Substitutions in a minibinder against a DUF1540 domain-containing protein

The target is a DUF1540 domain-containing protein from unclassified Candidatus Epulonipiscium.

Target sequence: MPRLNCSVSNCSHNTDHCCSLNNIEIDGAAANCCDDTCCNCVTECSSATNALNVTGYANPEPAVGCEAHNCVHNSAGSCKADFINISGLGASNCVGTECSSFCER

Starting binder sequence: SPPSRVVRARRRGDRFYFTVNGRTVPLSRFKGKRQLYFFLLRRLRNNPIFRRHSKEIVRRLMRLVRLERRLRAAAAQ

Predicted starting complex, target first:
């Protein structure tokens, strides 16, 4: 399970640059670059999001599913990297995000 | 459609343009979906149609970005 850093601070699952989910999914089945990927689990914070973000336990090493099978880190739909970074500061949905650790075979 | 009322795209030759807040912008300016998304967000963050349809708007424009690249690559052969 990779160590995850996530800059998507507007996501309700983001806790101090970690994710509170035990499992996340990265889209990008036909990806050619990082920009072609995205986190499919992004949820926009509501007006009560501070309570949700602070009450969720950070999971620094979630299970990471990934549809980008051409990524060097992908093994049968699972990410086997030691570390991954999800970029998306200011994004409110998946299109503003990417897996910055994507590397095409 | 509601996305079209906020962002309208047009073809001029082998290039595409879109209009946002009365200004025309070439799609060749954008390298990827994130750059395009944040460009629109800065200009439309308070627009309720954009907030509801931002994913679809970006995806529609990105299809045109990719089409323009193919048209121009073919013309360069």
């Amino acid at each position: 399970m990779p160590r995850l850093n996530c800059s998507v601070s507007n996501c309700s699952h983001n806790t101090d640059h970690c994710c509170s989910l035990n499992n996340i999914e990265i889209d990008g089945a036909a990806a050619n670059c990082c920009d072609d990927t995205c986190c499919n689990c992004v949820t926009e914070c509501s007006s009560a999001t501070n309570a949700l973000n602070v009450t969720g336990y950070a999971n620094p090493e979630p299970a990471v599913g990934c549809e980008a099978h051409n990524c060097v880190h992908n093994s049968a739909g699972s990410c086997k990297a030691d570390f991954i970074n999800i970029s998306g500061l200011g994004a409110s949905n998946c299109v503003g995000t990417e897996c910055s650790s994507f590397c095409e075979r | 459609s509601p996305p079209s009322r906020v962002v309208r795209a047009r073809r001029r030759g082998d290039r595409f343009y879109f209009t946002v807040n009365g200004r025309t912008v070439p799609l060749s300016r954008f390298k990827g979906k994130r750059q395009l998304y944040f460009f629109l967000l800065r200009r439309l963050r308070n627009n309720p149609i954009f907030r509801r349809h931002s994913k679809e708007i970006v995806r529609r424009l990105m299809r045109l970005v990719r089409l323009e690249r193919r048209l121009r690559a073919a013309a360069a052969q």

Nothing here is measured: every structure and every outcome is a computed prediction.

For the binder variant F18V+F39Y+L41R, predicted binding is weakened relative to the running best, the starting design. On the binder's second helix, L41 only grazes target G90, whereas R41 hydrogen-bonds to that residue's backbone and to target S92. Binder positions 18 and 39 have no lasting target contact before or after. The added bonds do not explain the decline, and the variant is dropped.

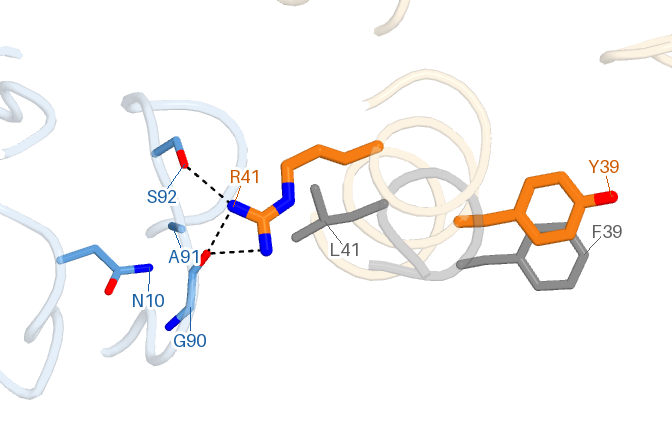
L41R and F39Y near target N10, G90, A91 and S92, with old side chains gray, new ones orange and target residues blue. The close-ups each come from a single predicted structure, whose polar contacts are dashed; the description keeps to bonds found in a majority of the models.

R34M+F38Y, modelled against the target, is a large regression from the running best. Binder R34, also on the second helix, forms a salt bridge with target E98, while binder F38 lies against target G90, A91 and G96. Methionine has no charge to pair with glutamate, and tyrosine adds a polar hydroxyl. Either could be why the variant cannot be placed reliably on the target.

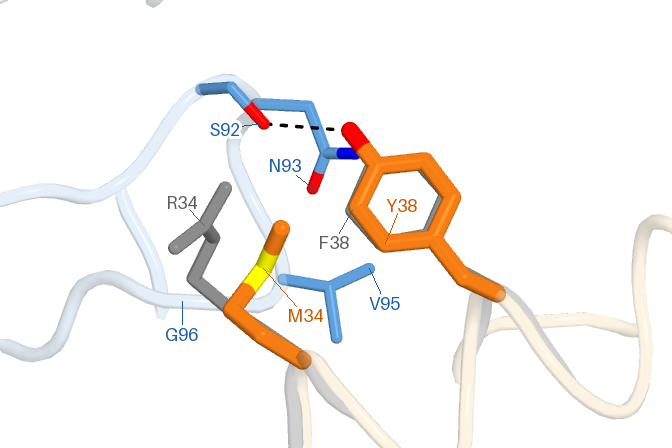
R34M and F38Y with target S92, N93, V95 and G96, the old binder laid onto the new pose.

Were the binder to take on R51K+R59F, the predicted result would be essentially no change in binding. Both sites are on its third helix. Position 51 loses a faint contact with target E44, and position 59 brushes target V95 instead of C94. Neither arginine seems essential, but with nothing gained the starting design stays.

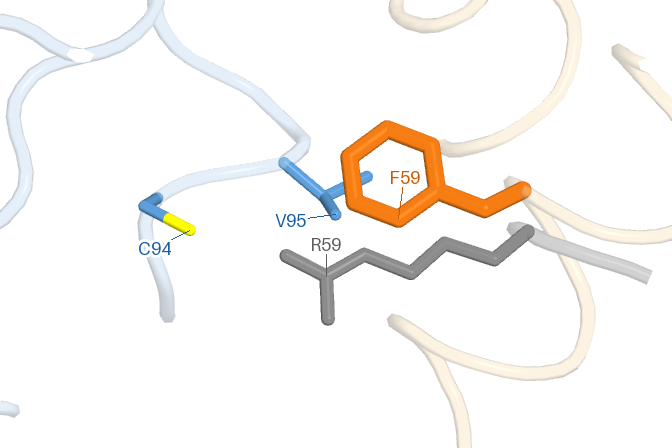
R59F beside target C94 and V95.

With Y37A+F38I+R59V, predicted binding is greatly weakened relative to the running best. Binder Y37, on the second helix, rests on target A91, V95 and G96 and hydrogen-bonds to the backbone of S92. Small residues such as glycine leave backbone exposed for a flat ring to cover, so removing both aromatic rings plausibly explains why no dependable complex emerges.

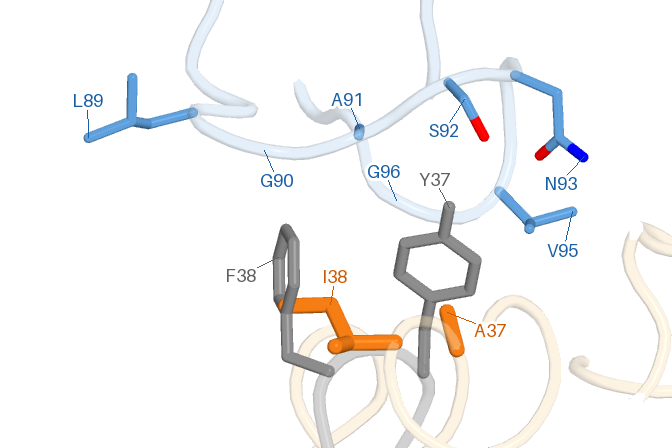
Y37A and F38I near target G90, A91, S92, V95 and G96.

R34N+F38Q+L41E is computed to be a steep regression from the running best. Asparagine lacks the reach and charge that binder R34 offers target E98, glutamine replaces the ring over target G90 and A91 with a polar group, and glutamate adds negative charge nearby. The resulting placement is too uncertain to read new contacts from.

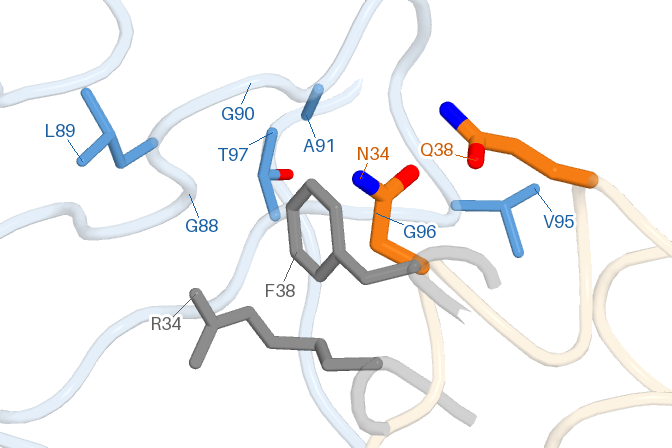
R34N and F38Q near target G90, A91, G96 and T97.

Were the binder to adopt G32K+K33V+L41S, the expected result would be a large loss of binding. Binder K33, at the start of the second helix, hydrogen-bonds to the backbone of target D35, T37, V95 and T97. A lysine's charged tip suits a cluster of backbone oxygens, and valine offers nothing comparable. That may be why the model finds no convincing fit, although the other substitutions could contribute.

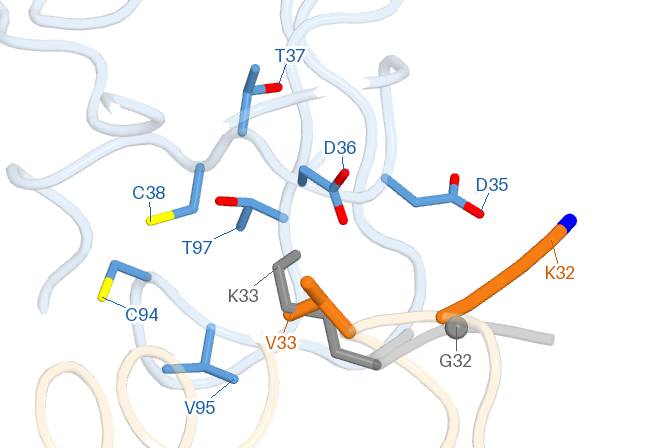
K33V and G32K near target D35, T37, V95 and T97.

For F38W+R51N+K55I, modelled binding is weakened relative to the running best. Binder W38 does not keep phenylalanine's contacts with target G90, A91 and G96, and neighboring Y37 loses its hold on target A91 and S92. Binder N51 makes no lasting contact, while I55 retains lysine's packing against target C94 and V95 and adds N93. The larger ring may fit poorly and disturb its neighbor.

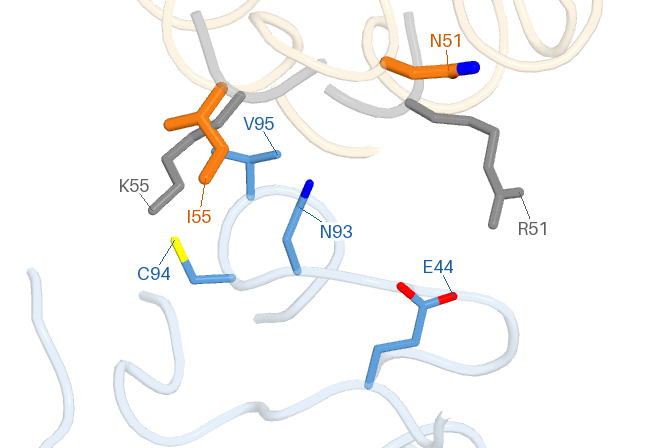
K55I and R51N with target E44, N93, C94 and V95.

R34K+F38E, modelled against the target, falls far behind the running best, with no trustworthy bound arrangement. Lysine preserves the positive charge facing target E98, but lacks arginine's broad hydrogen-bonding group. Glutamate puts a charge where phenylalanine covers small, uncharged target residues. Since that alone could be costly, this variant does not settle whether lysine can serve at position 34.

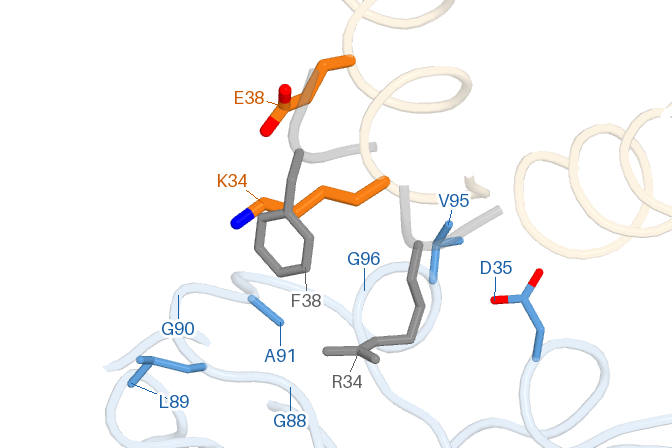
R34K and F38E near target D35, G90, A91 and G96.

Were the binder to carry K33Q+K55V, the predicted result would be a severe loss of binding. Glutamine can donate hydrogen bonds, but it is neutral and shorter than the lysine that reaches the target backbone. Valine also shortens the side chain lying along target C94 and V95. The binder's location becomes uncertain, which suggests that polarity alone may not suffice at position 33.

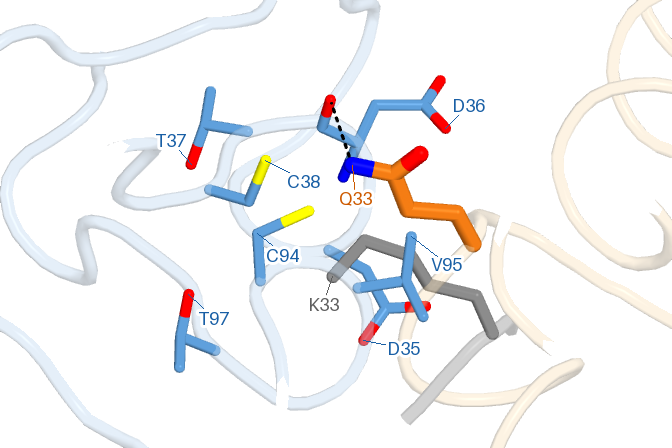
K33Q near target D35, T37, V95 and T97.

With K33A+Y37Q, computed binding is much weaker than for the running best. Alanine removes the lysine tip that bonds to the target backbone, and glutamine removes the ring spanning target A91, V95 and G96. Both look like anchors, and without them the model offers no credible complex.

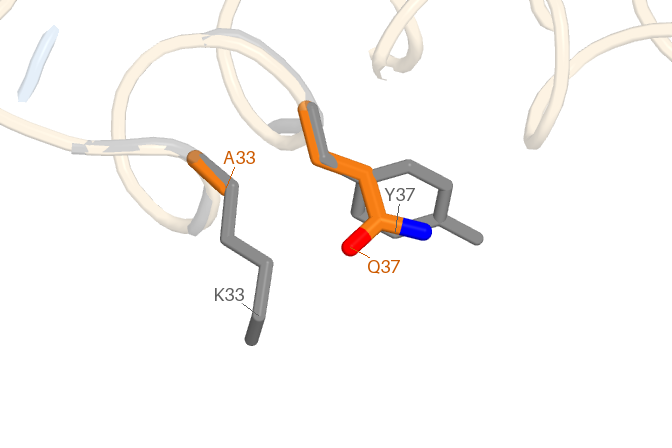
K33A and Y37Q, the old binder laid onto the new pose, with no target residue close enough to draw.

G32R+Y37L+K55I is predicted to be a major regression from the running best, and its docking is unreliable. Leucine is hydrophobic, but has neither tyrosine's flat face nor a hydroxyl for the backbone of target S92. K55I has already appeared in a variant that stays docked, so suspicion falls more on Y37L or on G32R, in the binder loop beside target D35.

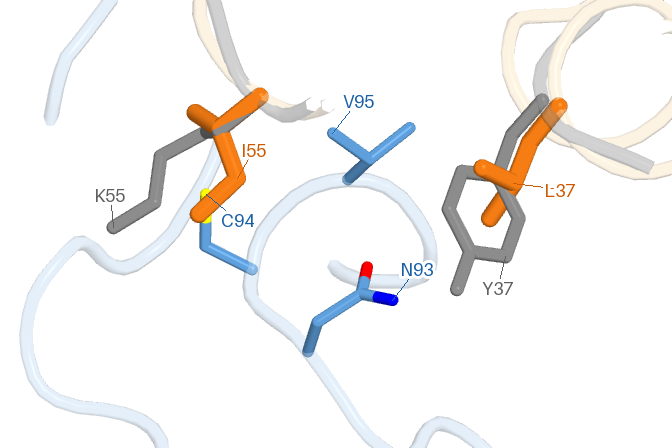
Y37L and K55I with target N93, C94 and V95, the old binder superimposed on the new pose.

Were the binder to take on G32R+K33Y+F38L, the computed result would be a large loss of binding. A bulky ring replaces the slender lysine that reaches between target D35 and V95, position 38 loses its aromatic face, and the binder loop loses a flexible glycine. With no well-defined complex to inspect, these effects cannot be separated.

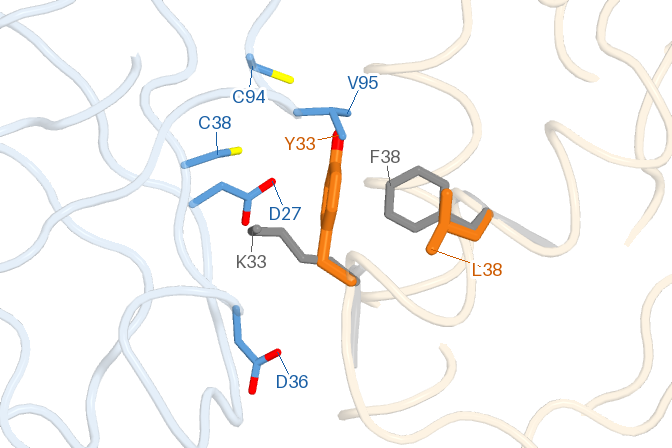
K33Y and F38L with target D27, D36, C38, C94 and V95, the old binder laid onto the new pose.

For G32N+R34N, predicted binding is sharply weakened relative to the running best, and the binder's placement is unresolved. Besides pairing with target E98, binder R34 lies along target S87, G96 and T97 and hydrogen-bonds to the G96 backbone. A short amide probably cannot span that surface, though replacing the loop glycine may also matter.

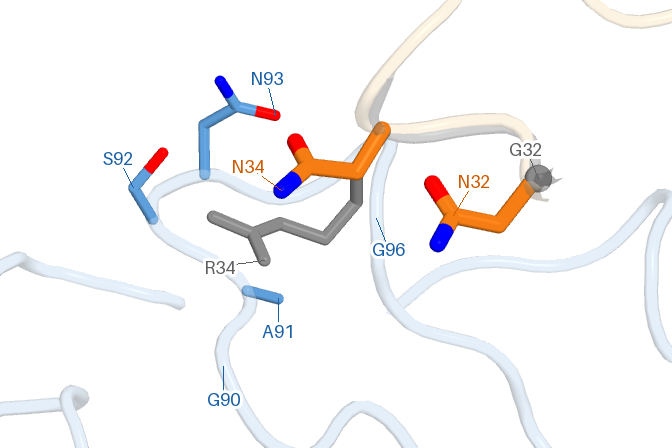
R34N and G32N with target G90, A91, S92, N93 and G96, the old binder superimposed on the new pose.

S1D+G32K+K55R, modelled against the target, is a large regression from the running best. Binder position 1 has no lasting contact either way, K32 leans on target D35, and Y37 gains a hydrogen bond to target S92. Binder R55 keeps target V95 but loses C94. These modest shifts do not explain so large a drop. The starting design remains the running best.

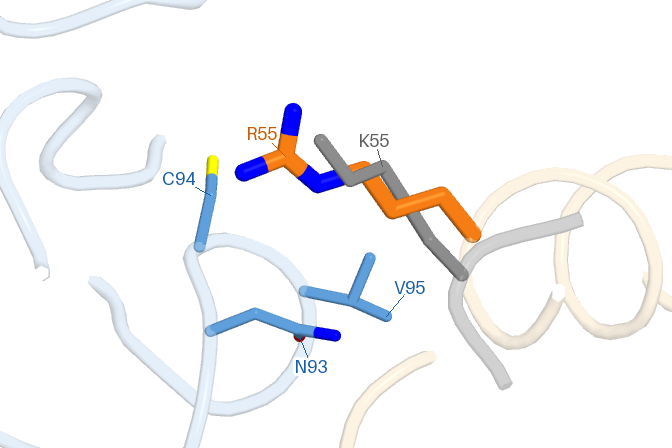
K55R beside target N93, C94 and V95.

Were the binder to adopt S54L+R59M, the predicted result would be an improvement in binding. On the third helix, L54 trades serine's hydrogen bond to target N93 for packing against it, and M59 grazes target V95 instead of C94. Elsewhere, binder Y37 gains a hydrogen bond to target S92 and contact with N93, binder R66 forms a salt bridge with target D36, and binder F38 loses target G96. A closer fit around target N93 may help, but neither substitution is tested alone. Both are carried forward in the new running best.

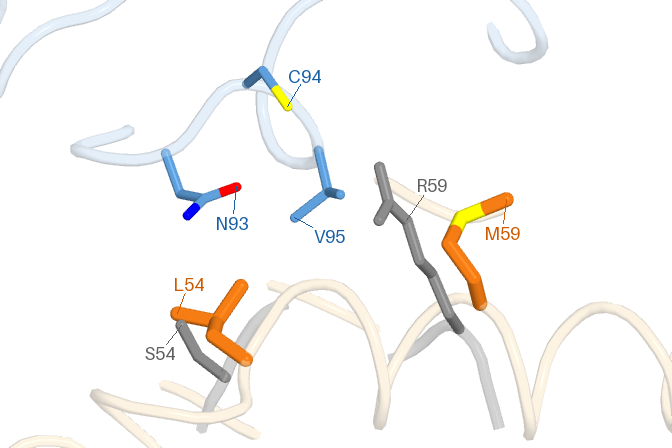
S54L and R59M beside target N93, C94 and V95.

With K33N+L54M, expected binding is greatly weakened relative to that running best, and no reliable complex is found. Asparagine is probably too short to reproduce lysine's bonds to the target backbone, in keeping with the other variants at position 33. Any effect of methionine beside target N93 is obscured, and neither substitution is kept.

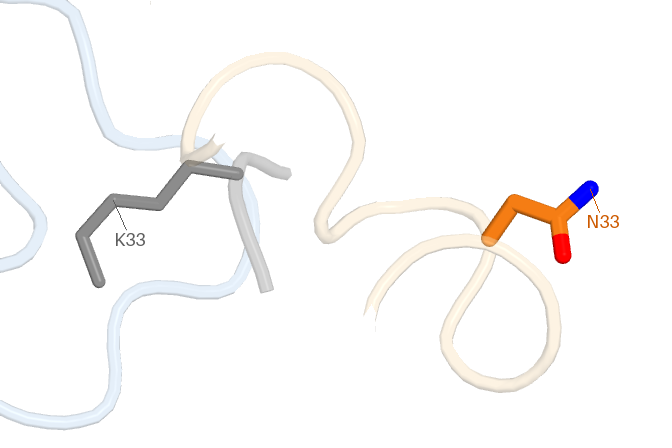
K33N, the old binder laid onto the new pose, with no target residue near enough to show.

G32K+R34F+V58N is computed to be a steep regression from the running best. Phenylalanine cannot replace arginine's salt bridge to target E98, and asparagine puts a polar group where binder V58, on the third helix, meets the hydrophobic target V95. Both seem poor matches, but the docking is too doubtful to confirm either.

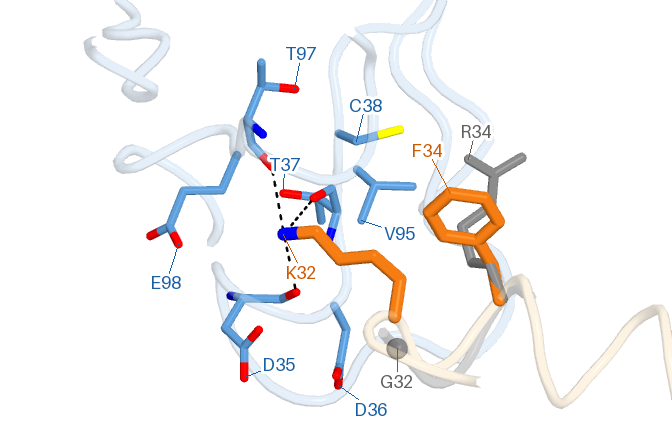
R34F and G32K with target D35, V95, T97 and E98, the old binder superimposed on the new pose.

Were the binder to carry G32H+L54T+V58I, the modelled result would be an improvement in binding. Binder H32 rests against target D35, which glycine only skims, while T54 and I58 maintain the packing against target N93 and V95 respectively. Binder K33 gains a salt bridge with target D35. Binder Y37 gains a hydrogen bond to the target N93 backbone but gives up its recently added bond to S92, and binder R34 loses target S87. Fuller packing around target D35 and V95 is a plausible reason, with the credit belonging to the set. This variant becomes the running best.

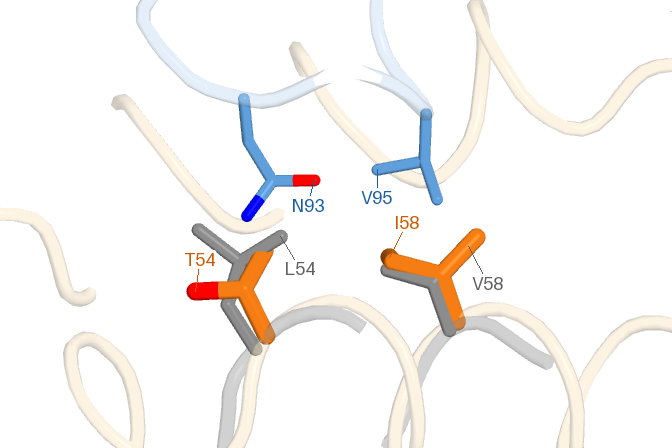
L54T and V58I beside target N93 and V95.

For K33I+R34N, predicted binding is far weaker than for the running best. The substitutions remove the charges that pair with target D35 and E98, along with the long side chains that reach the target backbone. That loss probably explains why the binder has no clear placement, and the variant is dropped.

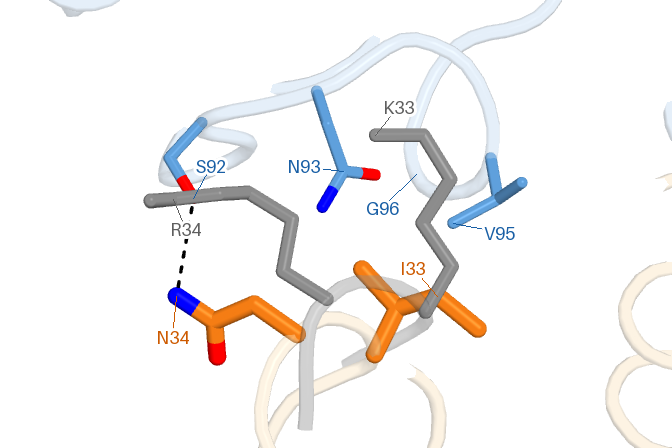
K33I and R34N with target S92, N93, V95 and G96, the old binder laid onto the new pose.

The best design overall carries G32H+S54T+V58I+R59M relative to the start. It is predicted to bind better than the starting design, and its interface is modelled with confidence.

Final binder sequence: SPPSRVVRARRRGDRFYFTVNGRTVPLSRFKHKRQLYFFLLRRLRNNPIFRRHTKEIIMRLMRLVRLERRLRAAAAQ

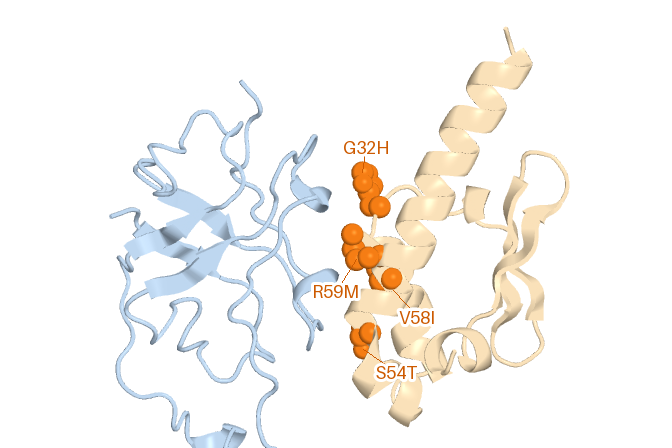
The whole final complex, with the target pale blue, the binder pale orange and side chains that differ from the start as orange spheres.

The predictions favor a binder built around K33, R34, Y37 and F38 on its second helix. Long, positive side chains at 33 and 34 pair with target D35 and E98 and bond to the nearby backbone. Tyrosine at 37 supplies both a ring and hydrogen bonding at target S92 and N93, while phenylalanine at 38 covers target G90 and A91. Every variant that alters one of these binder residues fares worse, even with a similar side chain, although each also carries other substitutions.

The room for predicted gains lies around that core: histidine at 32 against target D35, threonine or leucine at 54 against target N93, and a branched hydrophobic residue at 58 against target V95. Position 59 accepts methionine or phenylalanine. In the final model, binder R51, K55 and R66 add salt bridges to target E44, D27 and D36 respectively, though R51 appears replaceable by lysine.

The predictions argue against shortening or neutralizing binder residues 33 and 34, and against removing or altering the rings at 37 and 38. More tentatively, they discourage lysine, arginine or asparagine at 32 and the replacement of L41 or K55, even where the new side chain adds a contact.